# Designing a nanobody against a Roadblock/LAMTOR2 domain

The target is a Roadblock/LAMTOR2 domain-containing protein from Mucoromycotina.

Target sequence: MLKPKVISQVLAQVTTGTVTAAILMNSSGSLLAFSAATDEEATTYAAIAANIWTGYSRAGDTVAEKAITTNNAYNKHDLVGKGQLNTIIVDCENGTLLITPISHMLLCLVGNPESNLGILIAKLQALRRHLSDPLEKVSEYSF

Starting nanobody, numbered sequentially along the chain: DVQLVESGGGLVQPGGSLRLSCAASESIASIYLMAWYRQGPGEQRELVAVIDSGGDTDYADSVKGRFTISRDNAKNMVYLLMSNLRPEDTAVYYCNRLLGRPWGQGTQVTVSS

Here is the predicted structure of the unmutated complex.
């Protein structure tokens, strides 16, 4: 079983240099594990990330629903596998926020203005690969 | 699994320099992020530097401006050039892909006056 402390240690491995926070949260924005300067910072980013993700994932669902409706009942089978929203990147003057789903949760990575987007994405993908299977097993046992 | 052999550590005075080397048993050309980590006595292993496949780098604040990571994909080598060394740089240094396993034996760096 993967414990929150162990997850936080994994997140801490990527939060060095220009990467200032890594946060794992449930879909409602409740923290599960994090590495950040303070608990308050992690809570703030989690709330922001969850709100942003919810807004954009709904837009994606609307686009997929319209495509199915346009294609009618004849082709509903052929529309299986509409692209799920993969990653949101918020590039601001004072930093960069990356948000991506992992299992049934959200993973958020924060870079300062000096951060390199390619490295941020690579760190995010490494976390997803490393944590994806362990987090699926936790979900199975929780239900 | 890629096996990793770190070398180049030693005893050095404050202000000195060392160049660490990491030899990989397999090609690292397809590995996006290669990294150097270090672990001091009784401490958790911490990330010191990363380099991506295109040569872009990022460093822990404590070493920025003093350490330089580089990679040579053709030779399956990763390097860490350490300059202006300080006593707090004393640690066992490890090379790996980011979040990778298993770990090599590491190479000891001791900075002492």
């Amino acid at each position: 079983m993967l414990k929150p402390k162990v997850i936080s240690q994994v997140l801490a491995q990527v939060t060095t240099g220009t990467v200032t926070a890594a946060i794992l949260m449930n879909s409602s924005g409740s923290l599960l594990a994090f590495s950040a300067a303070t608990d308050e910072e992690a809570t703030t980013y989690a709330a922001i990330a969850a709100n942003i993700w919810t807004g954009y994932s709904r837009a994606g669902d609307t686009v997929a629903e319209k495509a199915i409706t346009t294609n009618n009942a004849y082709n509903k089978h052929d529309l299986v596998g509409k692209g799920q929203l993969n990653t949101i990147i918020v590039d601001c003057e004072n930093g960069t926020l990356l948000i991506t789903p992992i299992s049934h949760m959200l993973l958020c990575l924060v870079g300062n203005p000096e951060s390199n987007l390619g490295i941020l994405i690579a760190k995010l993908q490494a976390l997803r690969r490393h944590l994806s299977d362990p987090l699926e097993k936790v979900s199975e046992y929780s239900f | 699994d890629v096996q990793l052999v770190e070398s180049g550590g030693g005893l050095v005075q404050p202000g000195g320099s060392l160049r660490l080397s990491c030899a990989a048993s397999e090609s690292i050309a397809s590995i996006y992020l290669m990294a150097w980590y270090r672990q001091g006595p009784g401490e958790q292993r911490e990330l010191v530097a990363v380099i991506d496949s295109g040569g872009d780098t990022d460093y822990a604040d404590s070493v920025k401006g003093r350490f330089t990571i580089s990679r040579d994909n053709a030779k399956n080598m990763v390097y860490l050039l350490m300059s202006n060394l300080r006593p707090e740089d004393t640690a066992v240094y490890y090379c790996n892909r980011l979040l990778g396993r298993p770990w090599g034996q590491g190479t000891q760096v001791t900075v002492s006056s």

Every structure and binding outcome here is computed rather than measured.

## CDR2 and the CDR3 leucine

How is the thermodynamic favourability of binding affected by the nanobody mutations S30P and D58E?

Prediction: It drops sharply. In the starting design, CDR2 residue D58 rests against target loop residues G17 and T18, hydrogen-bonding to T18's backbone and side chain. Binder S30, in CDR1, makes no lasting contact. The candidate has no reliable pose. Glutamate may be too long, or proline may distort CDR1.

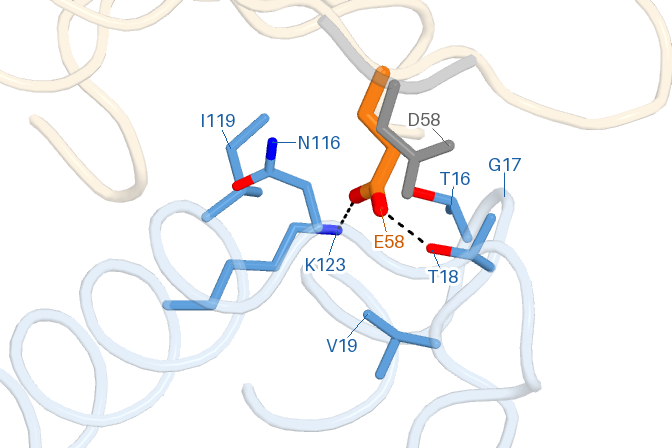
D58E beside target G17 and T18, with the old side chain gray, the new one orange and target residues blue. These views use one predicted model apiece and draw its polar contacts as dashes; the text follows the consensus of the predictions, so the two can differ.

Do D56V and L99T help or harm binding?

Prediction: They harm it greatly. Binder D56 hydrogen-bonds to target N116, while L99, in CDR3, nestles among target helix residues V10, Q13, A126, L127 and H130. Valine cannot make that hydrogen bond, and threonine offers less nonpolar surface. Either could explain why no convincing complex emerges.

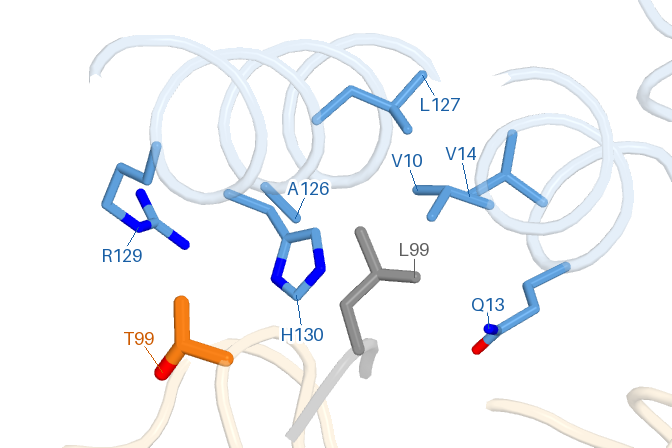
L99T overlaid on the baseline pose, near target V10, L127 and H130.

Are D56N, T57I and Y59S likely to reinforce the interaction?

Prediction: Yes, and this candidate becomes the baseline. All three mutations lie in CDR2. N56 rests against target N116 without the former hydrogen bond. Binder position 57 still only grazes target I119, and position 59 brushes target G17 but no longer T16. These contacts do not explain the gain.

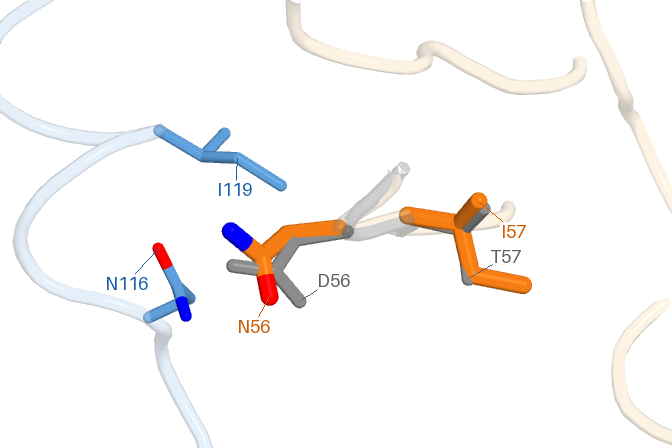
D56N and T57I near target N116 and I119.

## Facing the target helices

What do L33I and L99V do to the favourability of binding?

Prediction: It falls steeply. Binder L33, in CDR1, lies against target A122, and binder L99 occupies the patch around target L127. Both replacements remain hydrophobic, yet the candidate cannot be placed confidently. Shape may matter, since both branch closer to the backbone and valine has less reach.

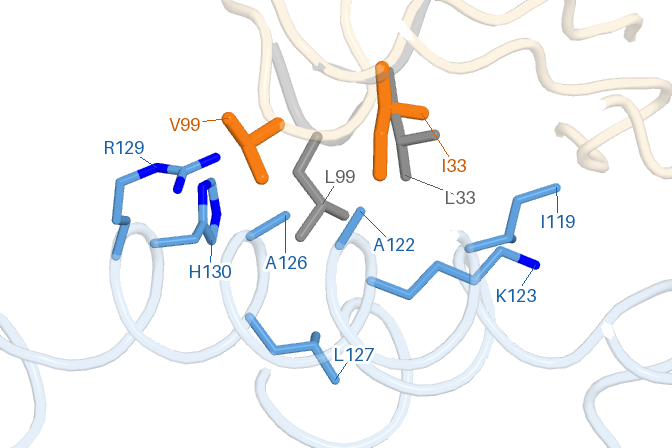
L99V and L33I overlaid on the baseline pose, near target A122 and L127.

Is binding helped or harmed by L33E, D52E and L98Y?

Prediction: Badly harmed. In the baseline, binder L33, D52 (CDR2) and L98 (CDR3) touch target A122, I119 and K123, respectively. The candidate's placement is uncertain. A charge beside alanine could be costly, as could crowding by the larger side chains.

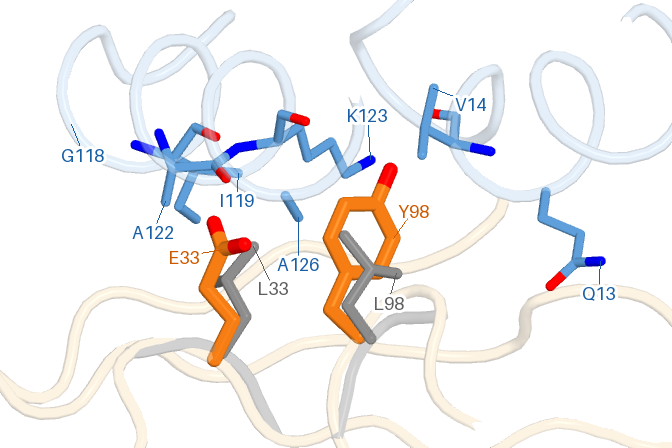
L98Y and L33E overlaid on the baseline pose, near target A122 and K123.

Should we expect D52N, S59D and L99N to reinforce the interaction?

Prediction: No, it is severely undermined. Binder D52 meets target I119 and binder S59 skims target G17, but no dependable pose shows their replacements' contacts. One plausible cause is L99N, which puts a polar amide against the nonpolar target residues V10, A126 and L127.

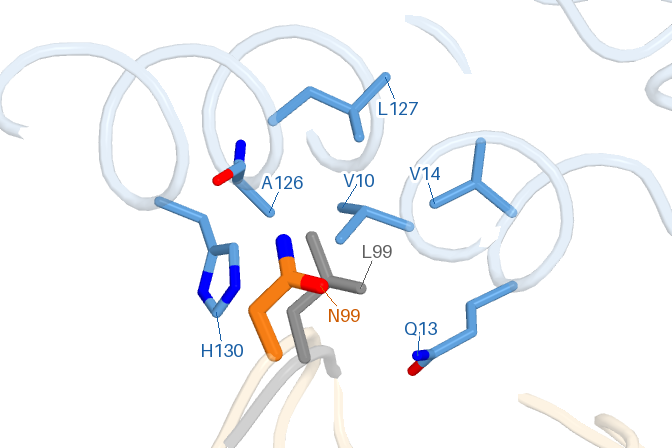
L99N overlaid on the baseline pose, near target V10, A126 and L127.

How does the favourability of binding respond to L33F, D52K and S59R?

Prediction: It goes far down. The nanobody adopts a different pose. Its residue 33 leaves target A122 for I89 and L117, its residue 52 trades target I119 for a salt bridge with D91, and its R59 makes a backbone hydrogen bond with target N116. Attractive individual contacts need not add up to a better interface.

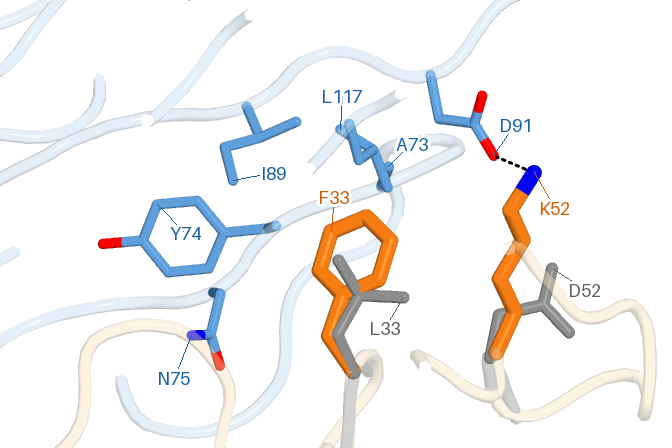
L33F and D52K near target I89, D91 and L117, with the old binder overlaid on the new pose.

## The target loop and neighbouring helix

Do L33W and D58L help binding or hurt it?

Prediction: They hurt it greatly. No trustworthy pose is found. Leucine cannot reproduce binder D58's side-chain hydrogen bonds to target T18, and tryptophan may be too bulky beside target A122.

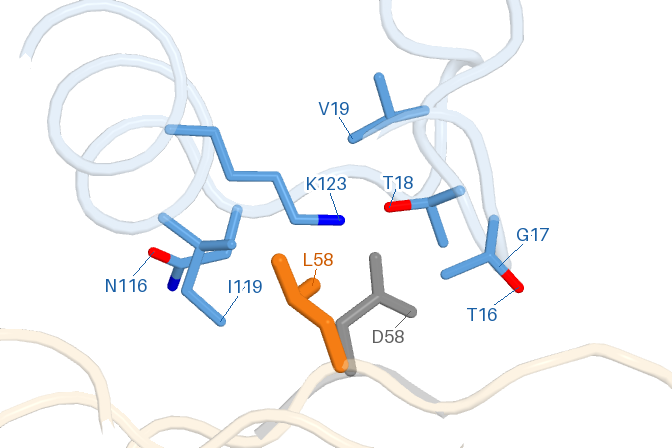
D58L overlaid on the baseline pose, near target G17 and T18.

Is the interaction likely to be strengthened by L33V, N56D and L98N?

Prediction: No, it is much weakened. The mutations shrink the side chain facing target A122, restore the original aspartate beside target N116, and make the contact with target K123 polar. Lost hydrophobic packing is a reasonable guess, though there is no reliable pose to inspect.

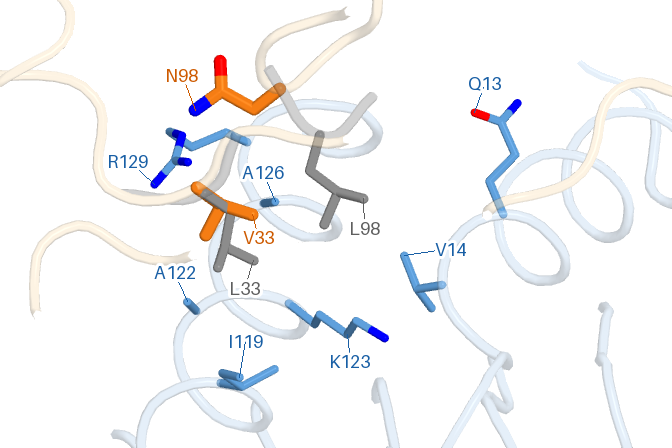
L98N and L33V overlaid on the baseline pose, near target A122 and K123.

Does binding become more or less favourable with L33I, I57Y and D58S?

Prediction: Far less. The candidate has no clear placement. Serine may be too short to keep binder D58's hydrogen bonds to target T18, although reshaping the contact with target A122 or adding a ring near target I119 could also contribute.

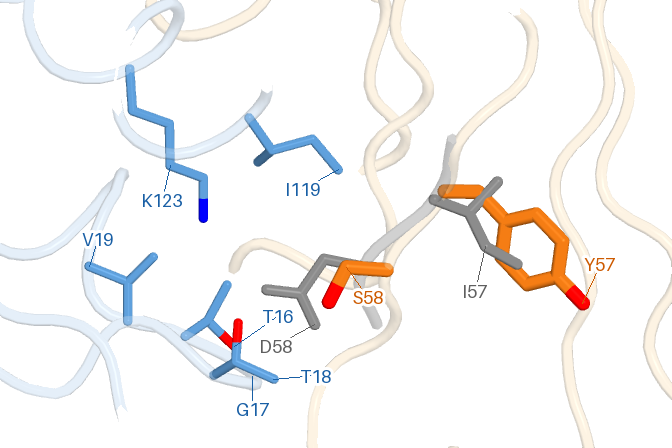
D58S and I57Y overlaid on the baseline pose, near target T18 and I119.

Are Y32G, L33I and L98D a help or a hindrance to binding?

Prediction: A hindrance. Binder I33 now touches target I119 and K123 as well as A122, and binder D98 replaces leucine's packing on K123 with a salt bridge. CDR1 position 32 still only skims target A122. The contacts alone do not explain the decline. Stripping water from aspartate may cost more than the bridge repays, or glycine may loosen CDR1.

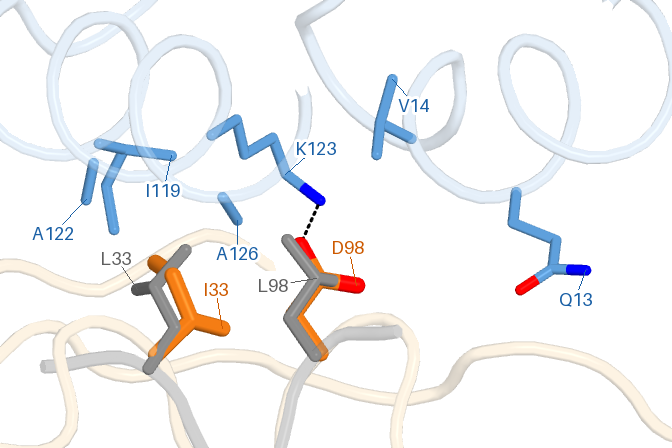
L98D and L33I near target I119, A122 and K123.

Would Y32S and D58N reinforce the interaction?

Prediction: No, they undermine it heavily. No convincing complex results. Asparagine is close to aspartate in size but swaps an acceptor oxygen for a donor group, which may suit target T18 poorly. Losing binder Y32's ring could also matter, despite its faint contact with target A122.

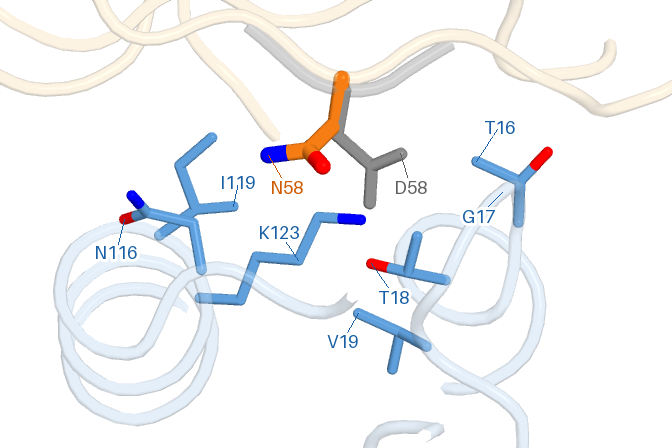
D58N overlaid on the baseline pose, near target G17 and T18.

## CDR1 and the contacts at positions 58 and 99

How do Y32H, D52F and L99E affect the favourability of binding?

Prediction: It drops sharply. Glutamate would bring a charge into the largely nonpolar patch around target V10 and L127, and phenylalanine might crowd target I119. Histidine replaces a residue that hardly reaches target A122. With no dependable pose, the cause remains open.

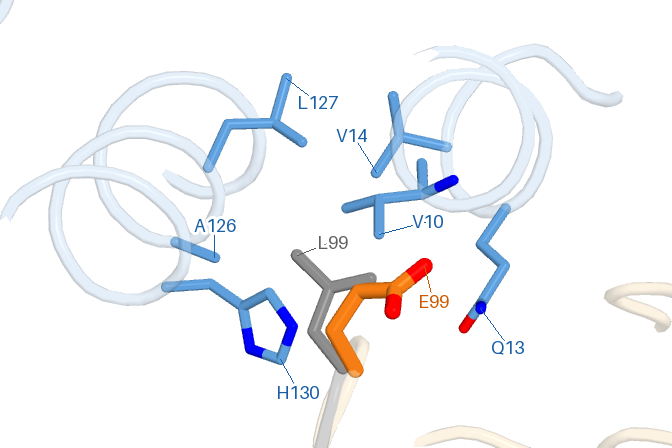
L99E overlaid on the baseline pose, near target V10, L127 and H130.

Do A29D, S30P and D58E help or harm binding?

Prediction: They harm it. Binder positions 29 and 30 make no lasting contact before or after. Binder E58 keeps the hydrogen bonds to target T18, adding contact with target I119 and a salt bridge to K123. Elsewhere, binder Y32 meets target R129 and binder K64 forms a salt bridge with target E114. These gains leave the decline unexplained. As in the earlier S30P and D58E candidate, either mutation might introduce strain.

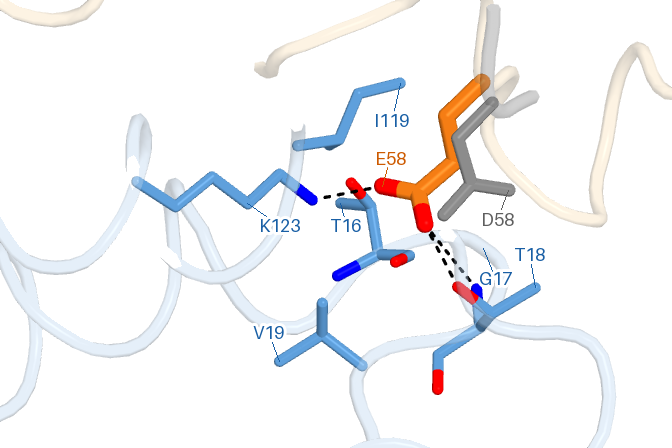
D58E near target T18, I119 and K123.

Is the interaction likely to be reinforced by Y32D and L99Y?

Prediction: Yes, and both mutations join the baseline. Binder Y99 keeps leucine's contacts, reaches target V14 and hydrogen-bonds to the backbone of target V10. Binder N56 gains a hydrogen bond to target N116, while binder D32 only brushes target A122, as Y32 does. Y99's ring and hydroxyl plausibly drive the gain, but neither mutation is tested alone.

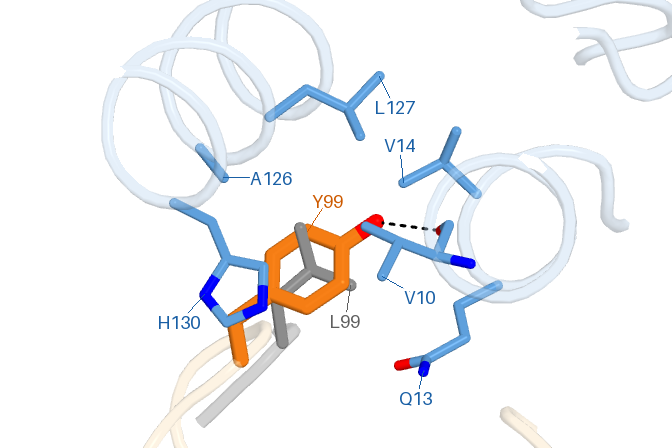
L99Y among target V10, Q13, V14, A126, L127 and H130.

## The whole interface

The best design carries Y32D, D56N, T57I, Y59S and L99Y. It is predicted to bind far better than the start, with moderate confidence in the modelled interface.

Final sequence: DVQLVESGGGLVQPGGSLRLSCAASESIASIDLMAWYRQGPGEQRELVAVIDSGGNIDSADSVKGRFTISRDNAKNMVYLLMSNLRPEDTAVYYCNRLYGRPWGQGTQVTVSS

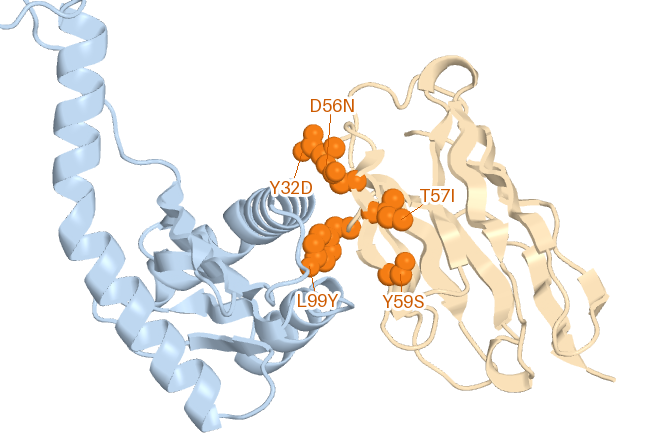
The final complex, with the target pale blue, the binder pale orange and side chains that differ from the start as orange spheres.

What does this target want from a binder? At binder position 99, the predictions favour a large, mostly nonpolar side chain against the target helices, particularly tyrosine, which can also hydrogen-bond to the target backbone. At binder position 58, they favour aspartate, hydrogen-bonded to target T18.

The favoured design also keeps binder L33 and L98 against target A122, K123 and A126, binder V50 and D52 against target I119, and framework L47 against target T16. Binder N56 supplies a polar partner for target N116.

Because mutations always come in groups, single-position lessons are inferences. Still, the predictions argue against small or charged residues at binder position 99, and against replacing D58 or the leucines at 33 and 98, even when a replacement offers a new salt bridge.